Designing a minibinder against EthD

The target is the ethyl tert-butyl ether degradation protein EthD, from Mycobacteriales.

Target sequence: MSVHLIFCVKRLETISQEKFLDYWHNVHGPLVRERAEVLGILRYEQAHPVPGNPAGPIAQLRGAPDPFDGVASLWFESLEQFQAGGSTPEGRRAAGELLEDEKRFIDLEKSPLWLADDRVVV

Starting binder sequence: MSKLSEEEREEFDEMGGALLAHAYELAKKRGVKTAEEFREFIEKKAWFIILTDEEVEIAFELARAA

Computed backbone of the complex, before any changes:
Amino acid sequence: MSVHLIFCVKRLETISQEKFLDYWHNVHGPLVRERAEVLGILRYEQAHPVPGNPAGPIAQLRGAPDPFDGVASLWFESLEQFQAGGSTPEGRRAAGELLEDEKRFIDLEKSPLWLADDRVVV
Amino acid sequence: MSKLSEEEREEFDEMGGALLAHAYELAKKRGVKTAEEFREFIEKKAWFIILTDEEVEIAFELARAA
Repeated sequence: MSVHLIFCVKRLETISQEKFLDYWHNVHGPLVRERAEVLGILRYEQAHPVPGNPAGPIAQLRGAPDPFDGVASLWFESLEQFQAGGSTPEGRRAAGELLEDEKRFIDLEKSPLWLADDRVVV
Repeated sequence: MSKLSEEEREEFDEMGGALLAHAYELAKKRGVKTAEEFREFIEKKAWFIILTDEEVEIAFELARAA
């Protein structure tokens, strides 16, 4: 069973949304790409807010809370493949390096992360 | 306030010390005090980290001293 790691990101309060999005895609993104093979990452996507927040009125009508600053999605072949990244010194170094970089721009305590099993409906 | 020798620091870094130090800090908040308790914490709360018995002992000692 393939698995999808979902990471809803809140930026550090000390950085602007513009700086966050730039760092995330142009600095952090390449770091993930460079480590994808050792970590077993099959696919990595960053969901950036659409400029102008055109869904804002819809969210307000629903009484929704403020959105996250972005959503990272990573896919692995299986739960075992996700776990395999932490089973070798190389994988642990790669994961640690990504974690340390995330601390530079992400408020980890406000950024939920979980594994999902995607169900296609349309 | 690292208490690790240069050789111990290199060994810790090579086994993935940044991730293990993070895991150790979480374990410490839960009152983990022995390598055996650290193994149990990893297996229950950080199961995505897999360590051999030897690696658990080394990681616990080095993370404590880091």

Every structure and binding outcome described here comes from computational prediction, not measurement.

1. Problem: The starting design is the reference, meaning the best design so far. What happens with glutamine in place of Glu14 in its first helix and glutamate in place of Leu19 in its second? Solution: The pair is predicted to diminish binding sharply. In the reference, Glu14 makes a backbone hydrogen bond with target Arg93, and Leu19 rests against target Arg92. The variant cannot be placed reliably on the target, but leucine may suit the arginine's hydrocarbon stem better than a charged group does.

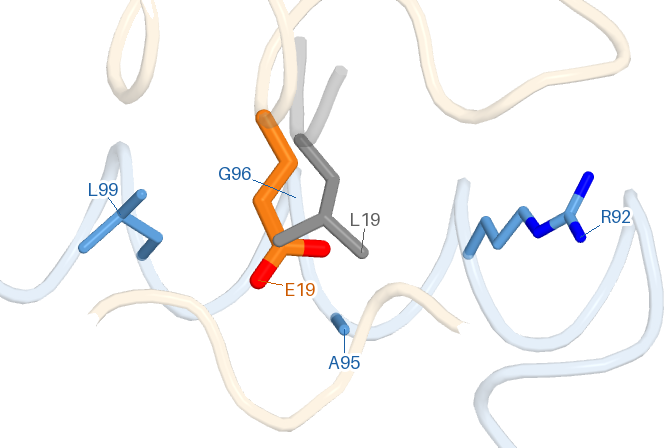
Glutamate in place of Leu19 near target Arg92 and Leu99, with the old side chain gray, the new one orange and target residues blue. Throughout, dashed lines are the polar contacts of just the one model drawn; the text follows the consensus of the predictions, so the two can differ.

2. Problem: What about glutamine in place of Asp13, tyrosine in place of Met15, asparagine in place of His22 and glycine in place of Ile50? Solution: Predicted binding diminishes greatly, and no dependable pose emerges. In the reference, His22 lies against target Leu99, and the loop residue Ile50 against target Gln83 and Ser87. Smaller side chains could forfeit that packing.

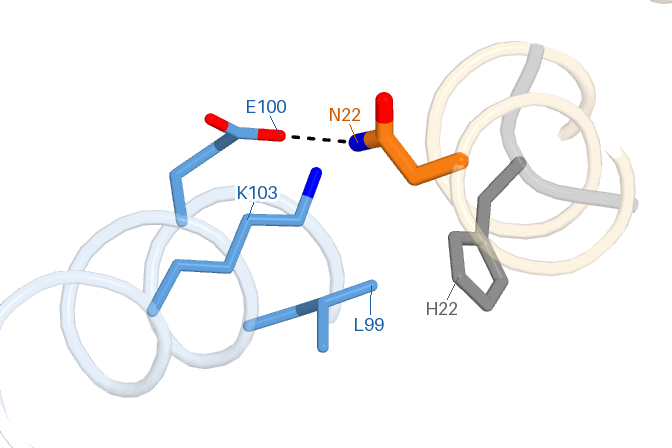
Asparagine in place of His22, near target Leu99, Glu100 and Lys103.

3. Problem: How does tyrosine in place of Gly16, between the first two helices, fare? Solution: This alone is predicted to diminish binding severely. Gly16 grazes target Pro89, Arg92 and Arg93. The new contacts are uncertain, but a ring may crowd this spot, or the loop may need glycine's flexibility.

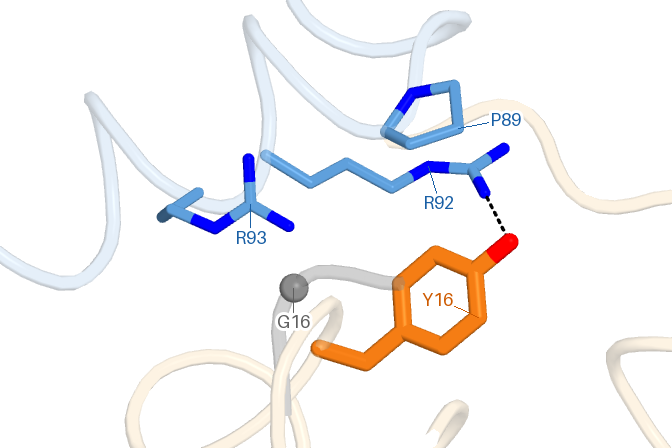
Tyrosine in place of Gly16, near target Pro89, Arg92 and Arg93.

4. Problem: What follows from tyrosine in place of Glu14 and tryptophan in place of Gly16? Solution: They are predicted to diminish binding. Both original residues border target Arg93, where bulky rings may fit poorly. With the pose unresolved, contacts cannot explain why the loss is milder than with Tyr16 alone.

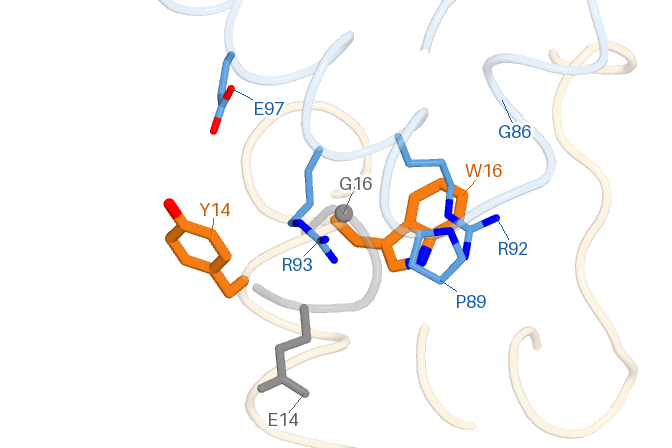
Tryptophan in place of Gly16 and tyrosine in place of Glu14, overlaid on the reference pose near target Pro89, Arg92 and Arg93.

5. Problem: What if the binder has histidine in place of both Glu14 and Leu19, valine in place of Met15 and alanine in place of Ile50? Solution: Modelled binding diminishes steeply, leaving no clear placement. Met15, Leu19 and Ile50 all engage target Arg92 in the reference, so the variant may disturb several of that arginine's partners at once.

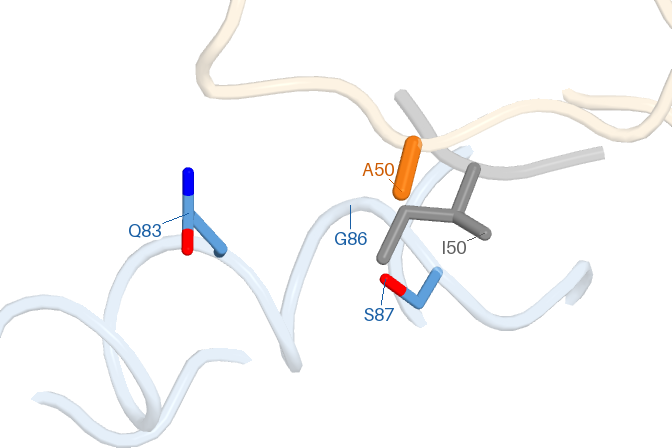
Alanine in place of Ile50, near target Gln83, Gly86 and Ser87.

6. Problem: What comes of proline in place of both Glu14 and Gly16, phenylalanine in place of Leu20 and methionine in place of Ile50? Solution: The set is predicted to diminish binding greatly, and its contacts are unclear. Proline restricts the backbone and lacks an amide hydrogen, so it may distort the stretch that meets target Arg92 and Arg93.

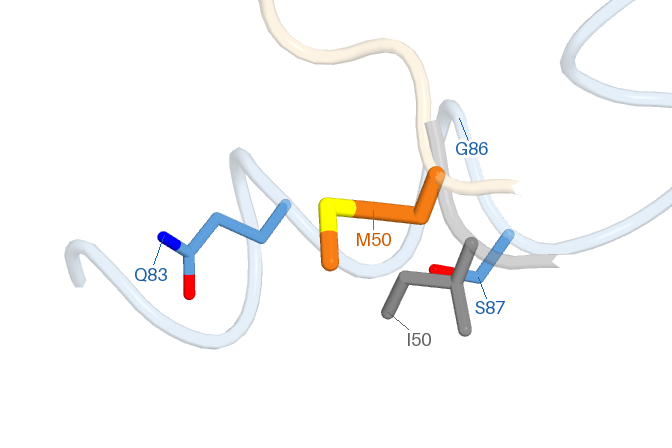
Methionine in place of Ile50, near target Gln83, Gly86 and Ser87.

7. Problem: How about asparagine in place of Asp13 and, in the loop after the third helix, threonine in place of Phe48? Solution: Predicted binding is essentially unchanged, so the reference stays. Asn13 brushes target Arg93 as aspartate does. Thr48 settles against target Phe82, which Phe48 only skims, but the variant gains no evident advantage.

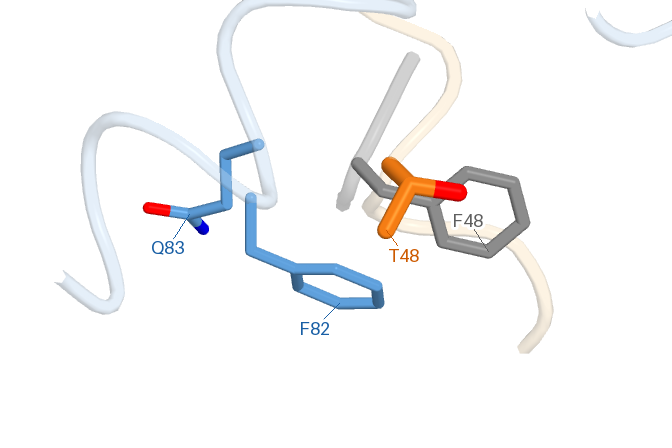
Threonine in place of Phe48, near target Phe82 and Gln83.

8. Problem: What results from phenylalanine in place of both Leu19 and His22, tyrosine in place of Trp47 and aspartate in place of Glu55? Solution: These are predicted to diminish binding sharply, with no trustworthy pose. In the reference, Trp47 nestles against target Leu79, Phe82, Gln83 and Leu115, while Glu55 forms a salt bridge with target Arg92. A smaller ring and a shorter acid may not reach as well.

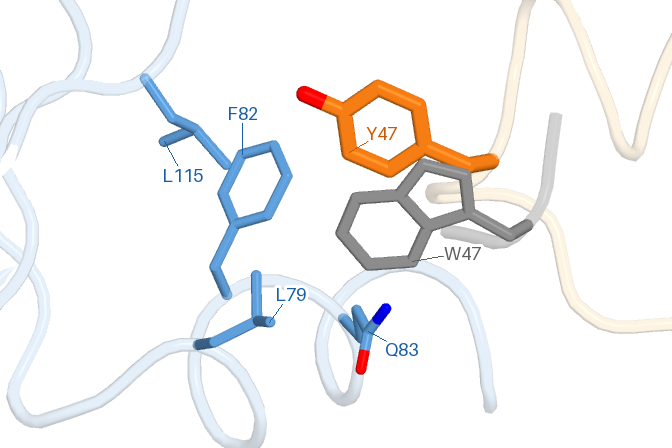
Tyrosine in place of Trp47, near target Leu79, Phe82, Gln83 and Leu115.

9. Problem: What happens with glutamate in place of Asp13, tyrosine in place of Met15, leucine in place of Ile42 and serine in place of Ile50? Solution: Binding is predicted to diminish, and the binder's position is uncertain. Ile42, in the third helix, has no consistent target contact to lose. The cost may instead come from polar serine replacing Ile50's packing, or tyrosine disturbing the region by target Arg92.

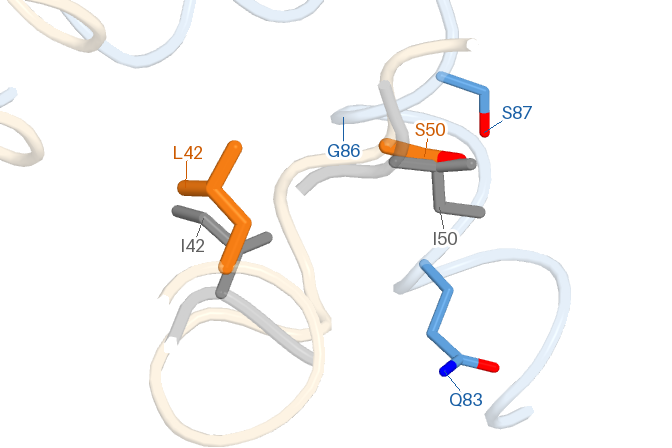
Serine in place of Ile50 and leucine in place of Ile42, with target Gln83, Gly86 and Ser87.

10. Problem: What do serine in place of Gly16 and histidine in place of Ile50 do? Solution: They greatly diminish predicted binding. Ile50 shares a backbone-to-backbone hydrogen bond with target Gly86. Histidine could keep that bond in principle, but either substitution might reshape its loop, and no reliable pose settles the matter.

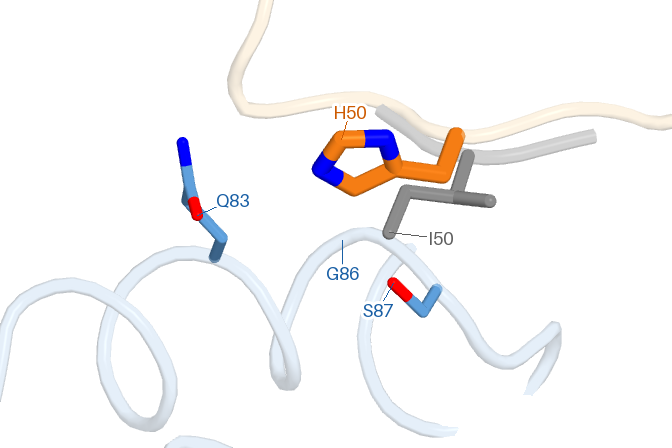
Histidine in place of Ile50, near target Gln83, Gly86 and Ser87.

11. Problem: What about asparagine in place of both Asp13 and Glu14, glutamate in place of His22 and valine in place of Ile49? Solution: The combination is predicted to diminish binding. It removes two acids near target Arg93, possibly weakening charge attraction, and alters the partner of target Leu99. The new contacts are unresolved, and no single substitution can be blamed.

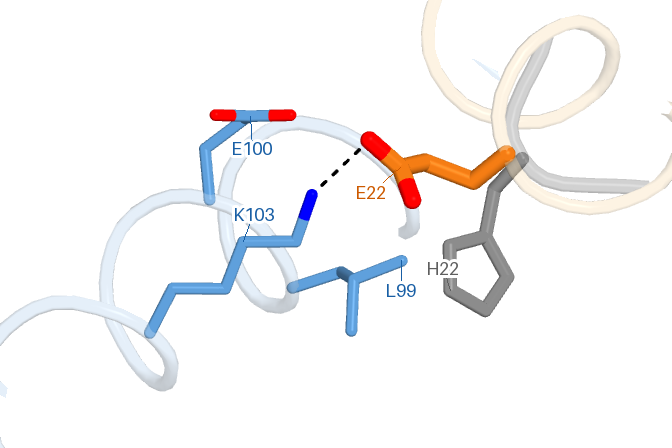
Glutamate in place of His22, near target Leu99, Glu100 and Lys103.

12. Problem: How does the binder respond to glutamine in place of Leu19, tryptophan in place of Leu20, arginine in place of Ile49 and leucine in place of Ile50? Solution: Computed binding diminishes severely, without a settled pose. All four original residues touch target Arg92 at least lightly, and a new positive charge nearby might repel it.

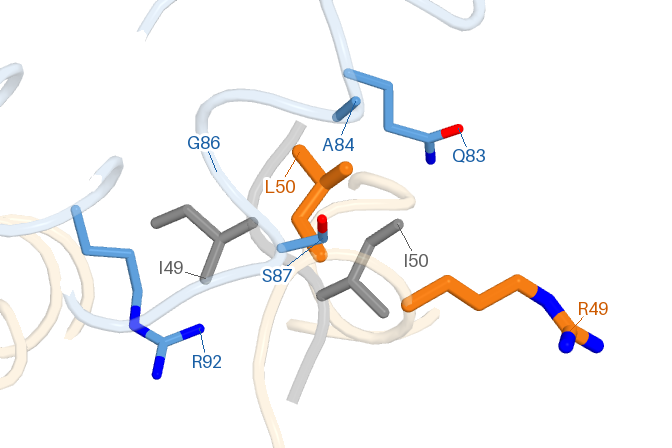
Leucine in place of Ile50 and arginine in place of Ile49, overlaid on the reference pose near target Gln83, Gly86, Ser87 and Arg92.

13. Problem: What is the effect of tyrosine in place of Glu55, in the fourth helix? Solution: This one substitution is predicted to diminish binding sharply. Although the variant's placement is uncertain, neutral tyrosine cannot reproduce the salt bridge with target Arg92, which suggests that the charge pair matters.

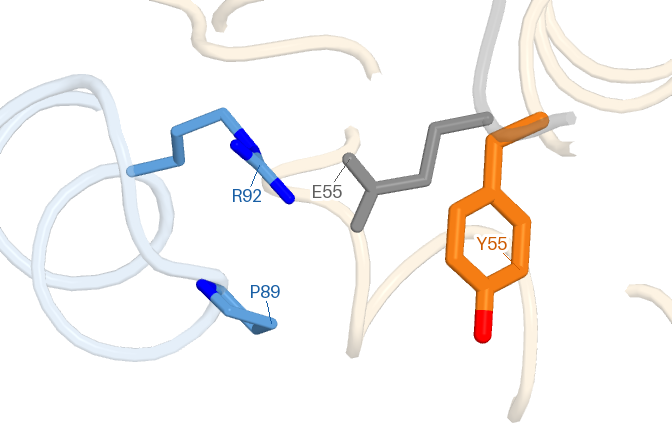
Tyrosine in place of Glu55, overlaid on the reference pose near target Pro89 and Arg92.

14. Problem: What follows from tryptophan in place of Leu19, glutamate in place of Leu20, leucine in place of His22 and alanine in place of Glu55? Solution: Predicted binding diminishes greatly, and no firm pose appears. Alanine removes the salt bridge to target Arg92, while tryptophan may be too large for Leu19's place against that same residue.

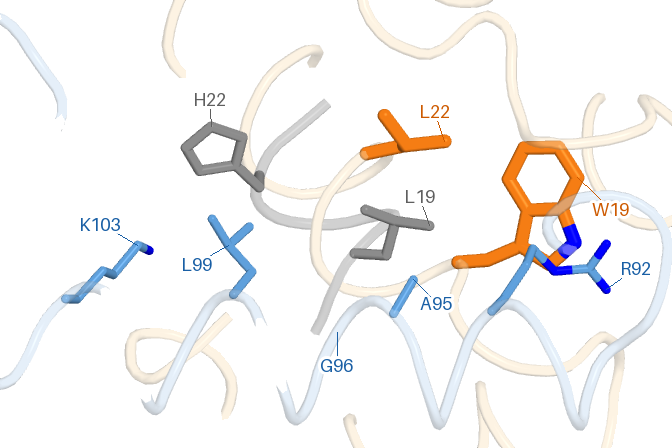
Tryptophan in place of Leu19 and leucine in place of His22, overlaid on the reference pose near target Arg92, Leu99 and Lys103.

15. Problem: What happens with glutamine in place of His22 and valine in place of Ile50? Solution: The pair is predicted to boost binding, and this variant becomes the reference. Gln22 keeps the packing against target Leu99 and adds a hydrogen bond to target Lys103. Valine, branched near the backbone like isoleucine, preserves the packing with target Gln83 and Ser87 and the backbone hydrogen bonds with Gly86 and Arg92. The added bond may explain the gain, though neither substitution is tested alone.

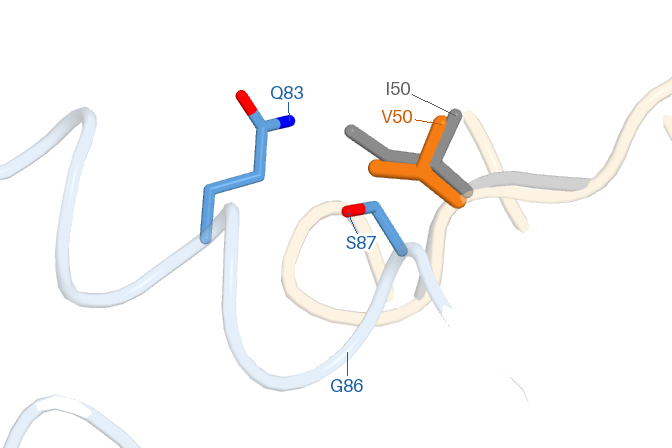
Valine in place of Ile50, near target Gln83, Gly86 and Ser87.

16. Problem: What about lysine in place of Ala21, glutamate in place of both Gln22 and Lys45, and leucine in place of Ile58? Solution: Together they boost predicted binding, and all four enter the reference. Glu22 still meets target Leu99 and turns the hydrogen bond with Lys103 into a salt bridge, which may outweigh repulsion from nearby target Glu100. The other three positions have no lasting target contact before or after. Glu22 also occurs in variant 11, so the accompanying substitutions appear to matter.

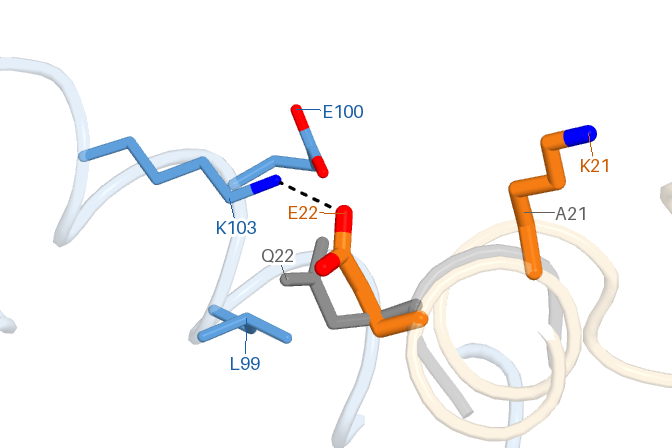
Glutamate in place of Gln22 and lysine in place of Ala21, with target Leu99, Glu100 and Lys103.

17. Problem: How does serine in place of both Glu22 and Val50 fare? Solution: It is predicted to diminish binding, so the reference stands. Ser22 loses the salt bridge and only grazes target Leu99 and Lys103. Ser50 retains the backbone hydrogen bonds and the contact with target Ser87, but loses the packing against Gln83. Serine seems too small at one or both sites.

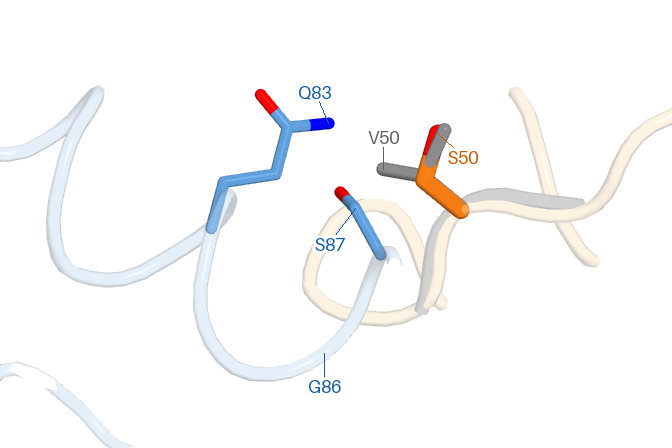
Serine in place of Val50, near target Gln83, Gly86 and Ser87.

18. Problem: What does methionine in place of Ala46, in the loop beside Trp47, do? Solution: It is predicted to boost binding and is kept. Neither residue touches the target consistently, so contacts do not explain the gain. Methionine might help support the loop.

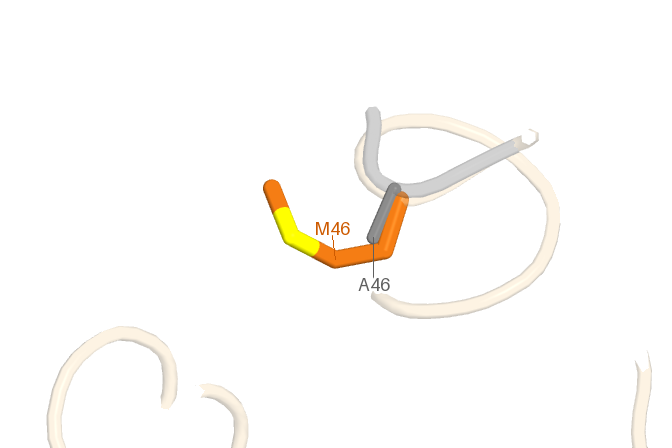
Methionine in place of Ala46, with no target residue close enough to show.

Variant 18 is the best overall. Its Lys21, Glu22, Glu45, Met46, Val50 and Leu58 together are predicted to boost binding greatly over the start, with a confidently modelled interface.

Final binder sequence: MSKLSEEEREEFDEMGGALLKEAYELAKKRGVKTAEEFREFIEKEMWFIVLTDEEVELAFELARAA

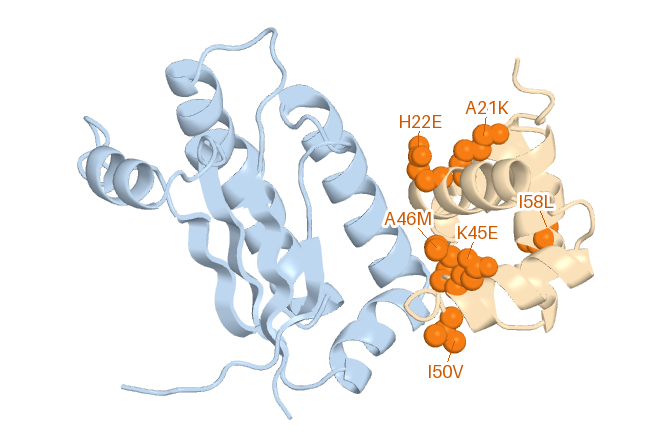
The final complex, with the target pale blue, the binder pale orange and side chains that differ from the start as orange spheres.

The predictions favor a binder that surrounds target Arg92, with an acid at position 55, leucines at 19 and 51, and backbone hydrogen bonds from 15 and 50. Nearby, binder Glu14 bonds with target Arg93, and small Ala18 fits against target Gly96. In the binder's loop, they favor a large aromatic residue, Trp47, against target Phe82, Gln83 and Leu115, a compact branched one, Val50, against target Gln83 and Ser87, and methionine at 46. Phe48 also rests against target Phe82 in the final design. At position 22, they favor glutamate or glutamine, long enough to lie along target Leu99 and reach Lys103.

The predictions disfavor tyrosine in place of either Gly16 or Glu55, and every other replacement tried at those sites also belongs to a poorer variant. Less certainly, because the substitutions come in groups, they argue against replacing Glu14, Leu19 or Trp47, and against very small side chains at 22 and 50.